# A minibinder for Rpl27a from Enterocytozoonidae

The site on this ribosomal protein poses a mixed chemical problem. Greasy side chains on its strands and a neighbouring helix lie beside loops rich in charges and backbone polar groups. A binder must cover the former without stripping water from the latter and leaving them unpaired. All structures and binding effects described here are model predictions, and experiments might show otherwise.

Target: MIFEKNMIVVMTKGRMASKKAVVLSVIDESYVIVAGINRIPYKVKEHMAEWQKKKAEKFLTFVKRVNVKHLIATRYVLETSLPNIVEGKDISNVAVKSEVNKEANKVLKEVLDSNECAFLFKEMNIKA

Starting binder, 88 residues: GSSKLRDKFFEDDETFEEFERRFRELVREAYERVKGLSEEERQKRLLKESQRFARRFFKENGIKIEEKNLLIFNELKLQEFLAELEAQ

The binder engages mainly through its third helix, helped by its N-terminal loop. Each variant is built on and compared with the best design so far, called the reference.

## The N-terminal loop and the central pocket

Variant 1 is K8N/F73Q/E84I. Binder Lys8 hydrogen-bonds to the backbone of target Lys69 and Leu71, Phe73 grazes target Ile72, and Glu84 forms a salt bridge with target Arg75. Predicted affinity decreases sharply. No reliable pose emerges, and the blame cannot be divided among the swaps.

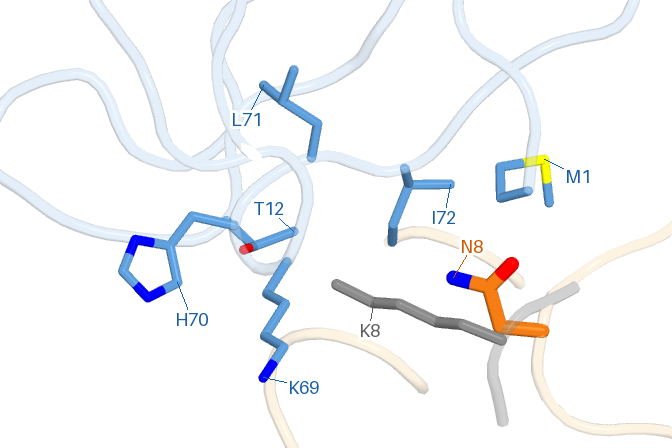
K8N near target Lys69 and Leu71, with the old side chain gray, the new one orange and target residues blue. Throughout, dashed lines are the polar contacts of just the one model drawn; the text goes by what most predictions agree on, which may be fewer bonds.

Variant 2, S3L, replaces a loop serine that has no lasting target contact. Predicted affinity is essentially unchanged. Leucine finds no partner either, and the salt bridge from binder Lys4 to target Glu4 disappears at no apparent net cost.

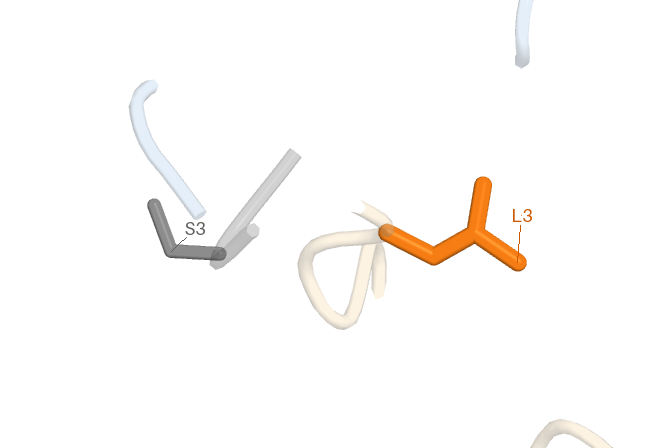
S3L, with the old binder overlaid on the new pose and no target residue close enough to draw.

Variant 3, L76S, alters a third-helix leucine that sits in a pocket formed by target Val10, Ile72, Thr74 and Phe119. It is inferior by the score. Serine only brushes these residues and is probably too small and polar for the pocket.

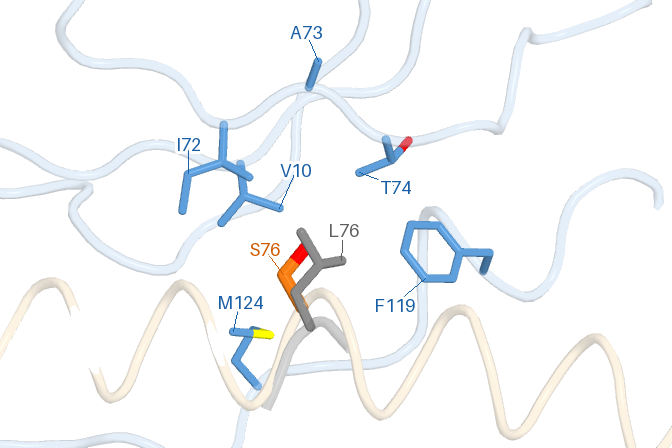
L76S among target Val10, Ile72, Thr74 and Phe119.

Variant 4, F10Y, adds a hydroxyl to a loop ring with no persistent target contact. Predicted affinity increases, making this the reference. The pose shifts, and tyrosine lies against target Ile2, Phe3, Ile72 and Ala73, hydrogen-bonding to the Ala73 backbone. This new anchorage seems to outweigh contacts lost by binder Lys4, Lys8 and Glu75.

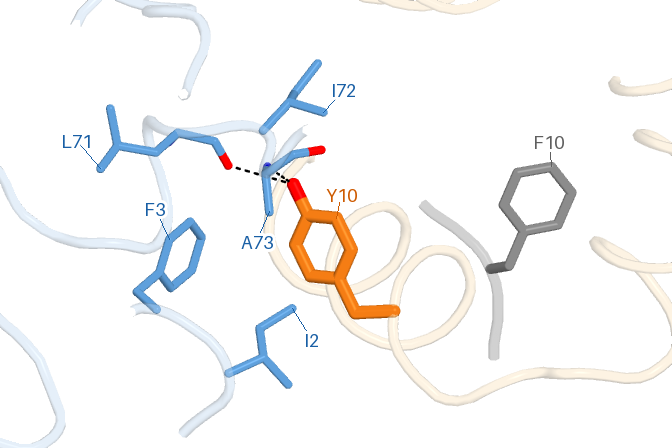
F10Y beside target Ile2, Phe3, Ile72 and Ala73, with the old binder overlaid on the new pose.

Variant 5, L76V, shortens the leucine in the Val10 pocket. It is superior by the score and is carried forward. Valine touches target Val10, Thr74 and Met124, while binder Ile72 gains contacts with target Val10 and Ile72. Unlike serine, valine stays hydrophobic, and its compactness may let the helix settle more snugly.

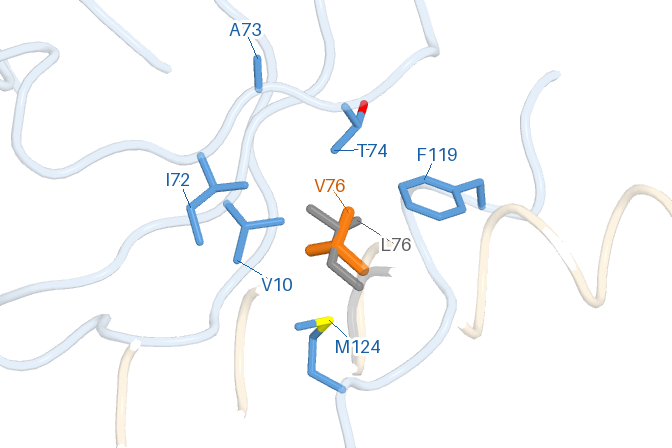
L76V among target Val10, Thr74 and Met124.

## The flanks of the third helix

Variant 6 is S2A/E80Y. Binder Ser2 has no regular partner, whereas Glu80 rests on target Arg75, Tyr76 and Phe119 and hydrogen-bonds to the Arg75 backbone. Predicted affinity decreases steeply. Tyrosine keeps those contacts and Ala2 reaches target Thr12, so the contacts explain little. Losing a negative charge beside Arg75 is one possible cause.

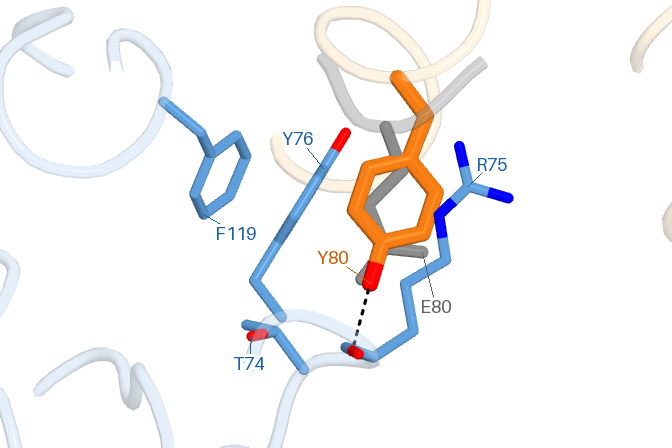
E80Y beside target Arg75, Tyr76 and Phe119.

In variant 7, Y10P/E75I, the outgoing tyrosine touches target Ile2, and the glutamate lies along target Met124 and Asn125, bonding to the Asn125 backbone. The pair is far inferior by the score. Proline makes no sustained contact, and isoleucine touches target Met124 and Ile126 but has no side-chain group for hydrogen bonding. Either loss could matter.

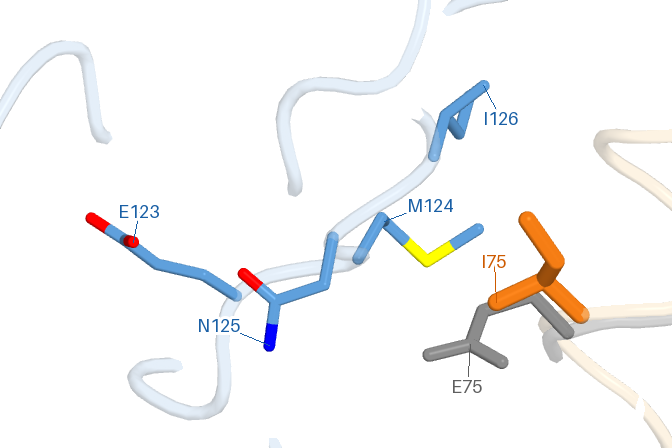
E75I against target Met124, Asn125 and Ile126.

Variant 8, N69T, changes a third-helix asparagine that skims target Thr12 and Ile72. Predicted affinity increases, and the swap is kept. Threonine nestles against Thr12, perhaps helped by its methyl group. Binder Lys68 loses its backbone bond to Thr12, but Glu66 gains a salt bridge with target Lys13, and Gln51 bonds to the backbone of target Ile126.

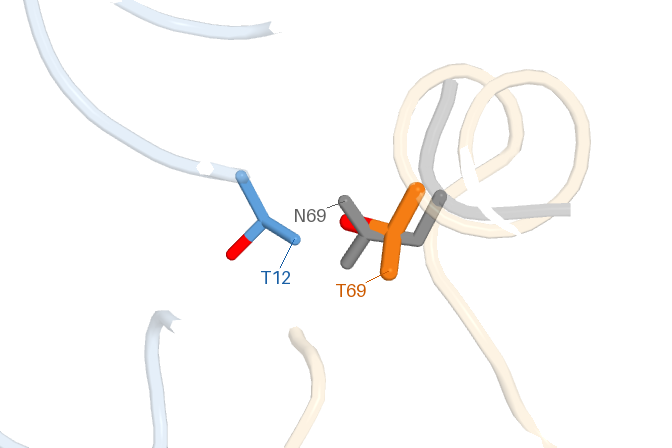
N69T next to target Thr12.

Variant 9, D13P, concerns a first-helix aspartate with no stable target contact. By the score it is level with the reference. Proline also stays clear of the target, and is probably tolerated because it falls near the start of the helix.

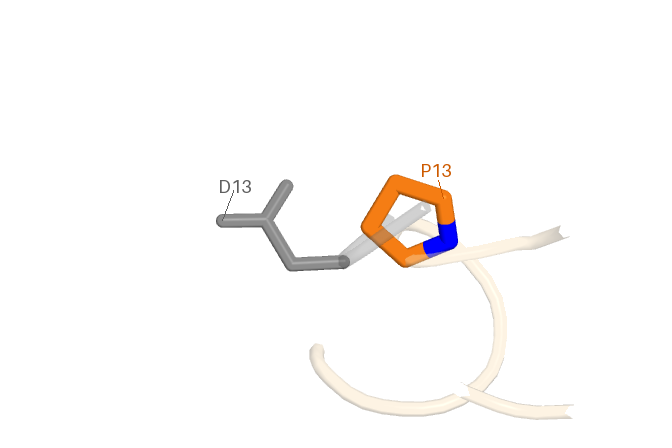
D13P, with no target residue close enough to draw.

Variant 10 is T69S/Q79Y. Binder Thr69 leans on target Thr12, while Gln79 contacts target Phe119 and Lys122 and hydrogen-bonds to Lys20 and the Glu123 backbone. Predicted affinity decreases. Serine scarcely reaches Thr12, and tyrosine packs against target Tyr76, Phe119 and Lys122 without either bond. The missing methyl, the bulky ring or both may be responsible.

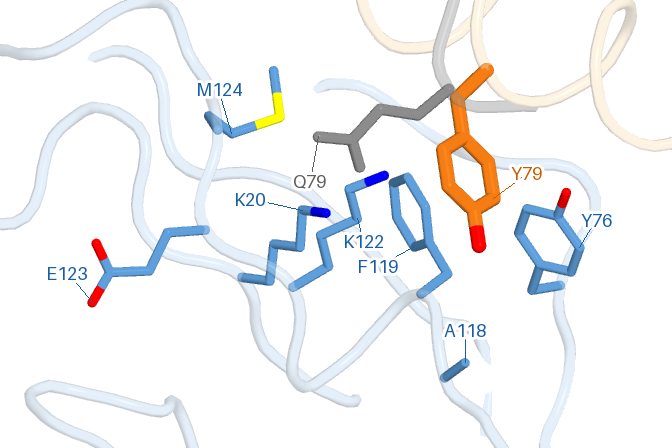
Q79Y among target Lys20, Tyr76, Phe119 and Lys122.

Variant 11, K68H/A83I, changes both ends of the helix's binding face. Lys68 lightly touches target Ala17 and Ile126, and Ala83 just reaches target Tyr76. It is superior by the score and becomes the reference. Histidine bonds to the backbone of target Lys127 and rests on Ala128, isoleucine covers Phe119, and binder Glu75 gains a bond to the backbone of target Ile126. Both ends appear better seated, though neither swap is tested alone.

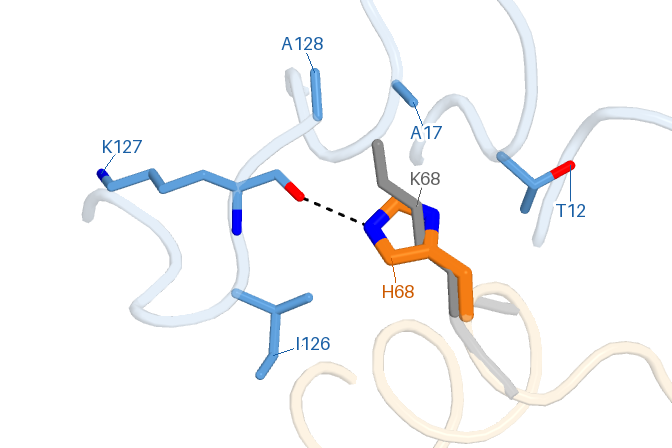
K68H beside target Ile126, Lys127 and Ala128.

## The strand edge and the C-terminal tail of the target

Variant 12 is T15L/K77R. Thr15, in the binder's first helix, has no consistent target contact, and Lys77, in the third, grazes target Ala73. Predicted affinity holds steady, so neither swap is kept. Leucine remains unengaged, and arginine hydrogen-bonds to the Ala73 backbone without evident benefit.

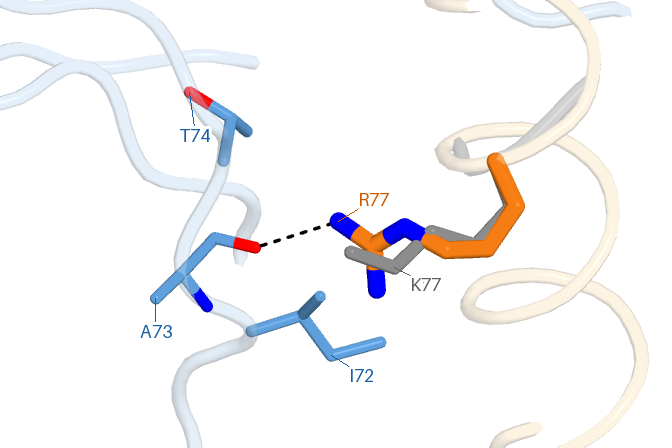
K77R near target Ala73.

Variant 13, E75L, replaces the glutamate that lies on target Met124 and Asn125 and bonds to the backbone of Asn125 and Ile126. It is inferior by the score. Leucine touches Met124 and Ile126, but the bonds vanish, as does the hold of binder His68 on target Lys127 and Ala128. The carboxylate probably secures this tail in a way hydrophobic contact cannot.

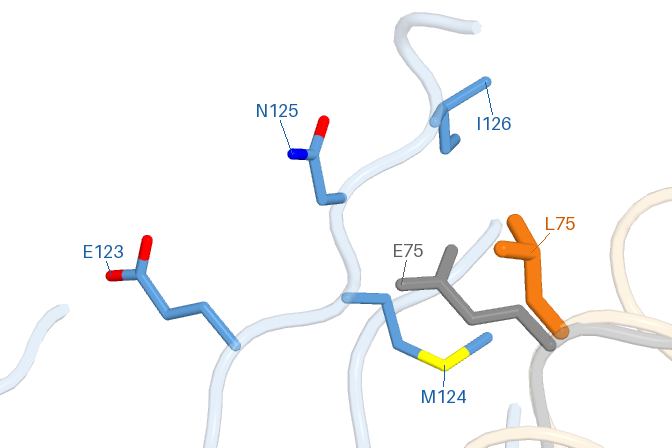
E75L against target Met124, Asn125 and Ile126.

Variant 14, D7Q/K77R, changes an unengaged loop aspartate together with the lysine near target Ala73. It is comparable to the reference by the score. Arginine again bonds to the Ala73 backbone, while glutamine finds no lasting partner.

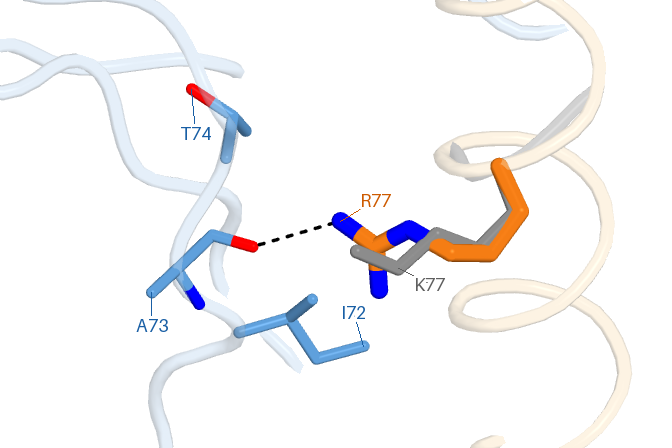
K77R beside target Ile72, Ala73 and Thr74.

Variant 15, D7Q/E11K/K77R, repeats those swaps and also reverses the charge of Glu11, a binder loop residue with no steady target contact. Predicted affinity increases, and all three are carried forward. Gln7 now bonds to the backbone of target Leu71 and Ala73, Arg77 bonds to that of Ala73, and binder Leu5 meets target Arg75, although Tyr10 leaves target Ile2. Comparison with variant 14 singles out E11K as the difference in this setting. Lys11 itself makes no persistent contact, so it may act indirectly, by repositioning the loop.

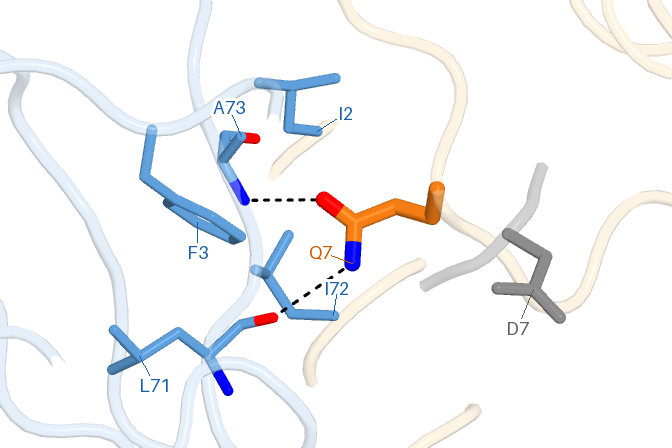
D7Q beside target Leu71, Ile72 and Ala73.

Variant 16, Q79M, replaces the glutamine bonded to target Lys20 and the Glu123 backbone. Predicted affinity hardly moves, and the reference stands. Methionine lies against target Lys20, Phe119 and Lys122, suggesting that packing by a flexible chain can make up for those bonds.

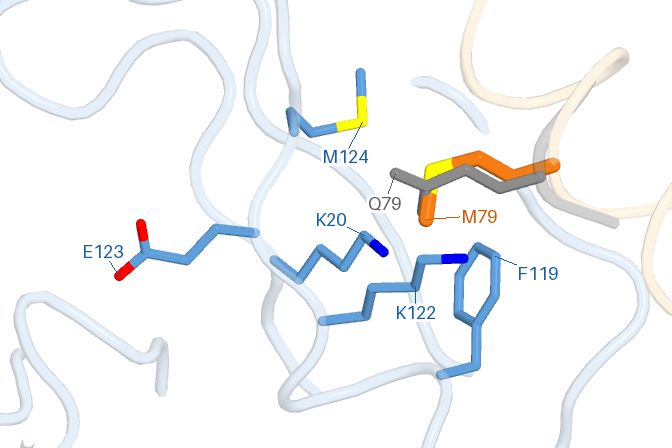
Q79M among target Lys20, Phe119 and Lys122.

## Around target Thr12 and Arg75

Variant 17 is K4W/Q7V/T69Q. Binder Lys4 brushes target Ile2, Gln7 bonds to the backbone of target Leu71 and Ala73, and Thr69 rests on target Thr12. Predicted affinity decreases. Tryptophan spreads over target Ile2, Phe3, Val68 and Lys69, and Gln69 bonds to Thr12, but Val7 disengages and binder Leu5 leaves target Arg75. Losing the backbone bonds is a plausible, though unisolated, cause.

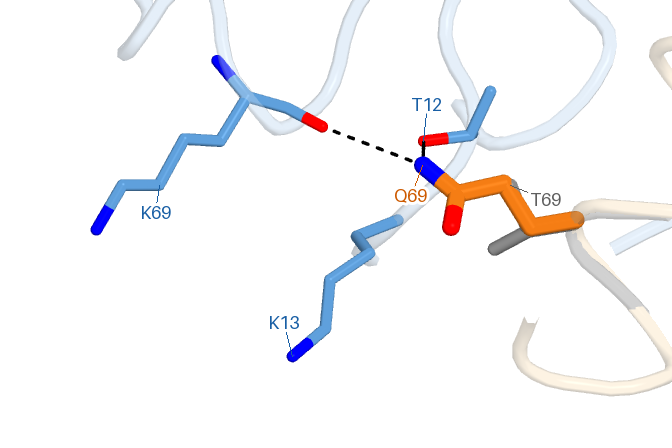
T69Q near target Thr12 and Lys13.

Variant 18, E75W/E80V, replaces two binder glutamates, one bonded to target Asn125 and Ile126 and the other to target Arg75. It is greatly inferior by the score. The binder takes a different pose in which neither new residue holds the target, probably because two polar anchors are removed at once.

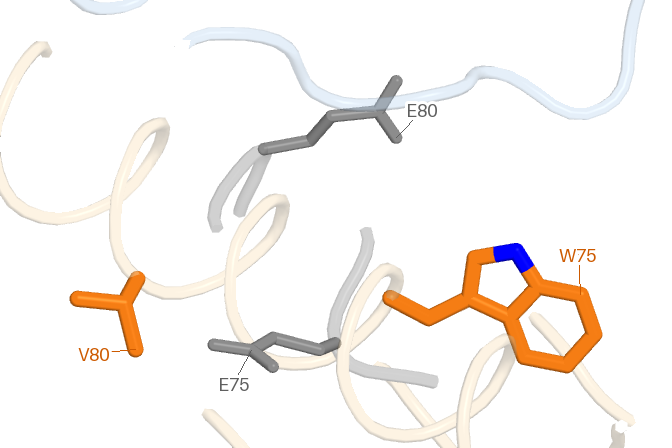
E75W/E80V, with the old binder overlaid on the new pose and no target residue close enough to draw.

Variant 19, E80R, reverses the charge of the glutamate that lies on target Thr74, Arg75 and Tyr76 and bonds to the Arg75 backbone. Predicted affinity decreases markedly. Arginine still touches Arg75 and Tyr76, but the bond is gone, and binder Leu5 and Gln7 lose their contacts. Together with the tyrosine and valine variants, this suggests that the position needs a negative charge.

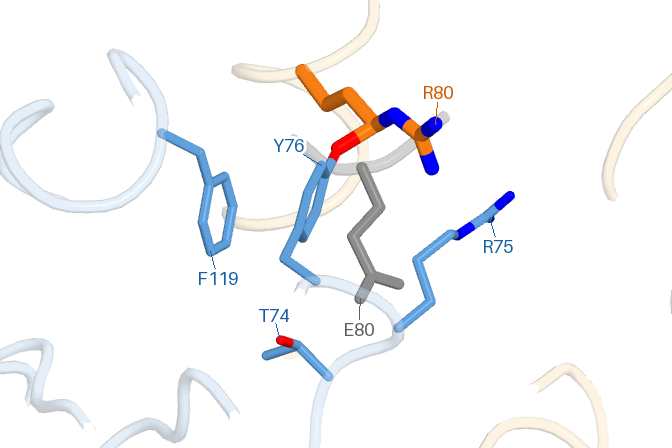
E80R beside target Arg75 and Tyr76.

## What the target wants

The best design is variant 15, which carries D7Q/F10Y/E11K/K68H/N69T/L76V/K77R/A83I. It is far superior to the start by the score, and its interface is modelled with confidence.

Final binder: GSSKLRQKFYKDDETFEEFERRFRELVREAYERVKGLSEEERQKRLLKESQRFARRFFKENGIKIEEHTLLIFNEVRLQEFLIELEAQ

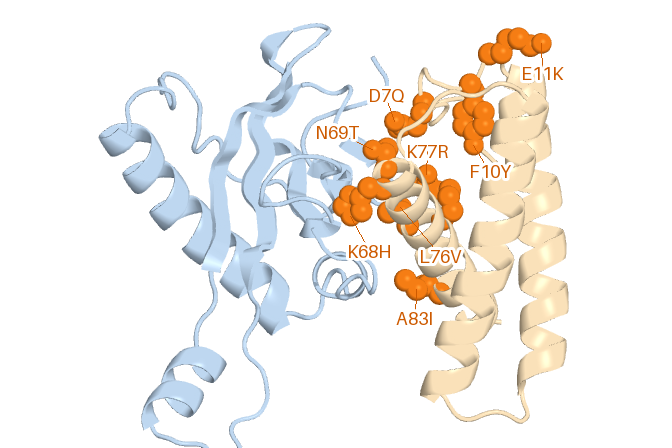
The whole final complex, with the target pale blue, the binder pale orange and side chains that differ from the start as orange spheres.

The predictions favor a helix with a compact hydrophobic centre. Valine at binder position 76 suits the pocket at target Val10, Ile72 and Met124, supported by binder Leu71, Ile72 and Phe73. Threonine at 69 suits target Thr12. His68 on the target's tail and Ile83 on its Phe119 are favored as a pair, and position 79 accepts glutamine or methionine.

Around this centre, the predictions favor polar groups that meet the target's backbone, above all binder Glu75 at Asn125 and Ile126 and binder Glu80 at Arg75. Binder Glu84 adds a salt bridge to Arg75. Gln7 and Arg77 bond to the strand edge at target Ala73, with a predicted gain only once Lys11 is present. Tyrosine is preferred to phenylalanine at 10, although its initial contacts do not persist.

The predictions argue against serine at 76, hydrophobic replacements for Glu75 and a positive charge at 80. Extra contacts, such as those of tyrosine at 80 or tryptophan at 4, do not by themselves ensure higher predicted affinity.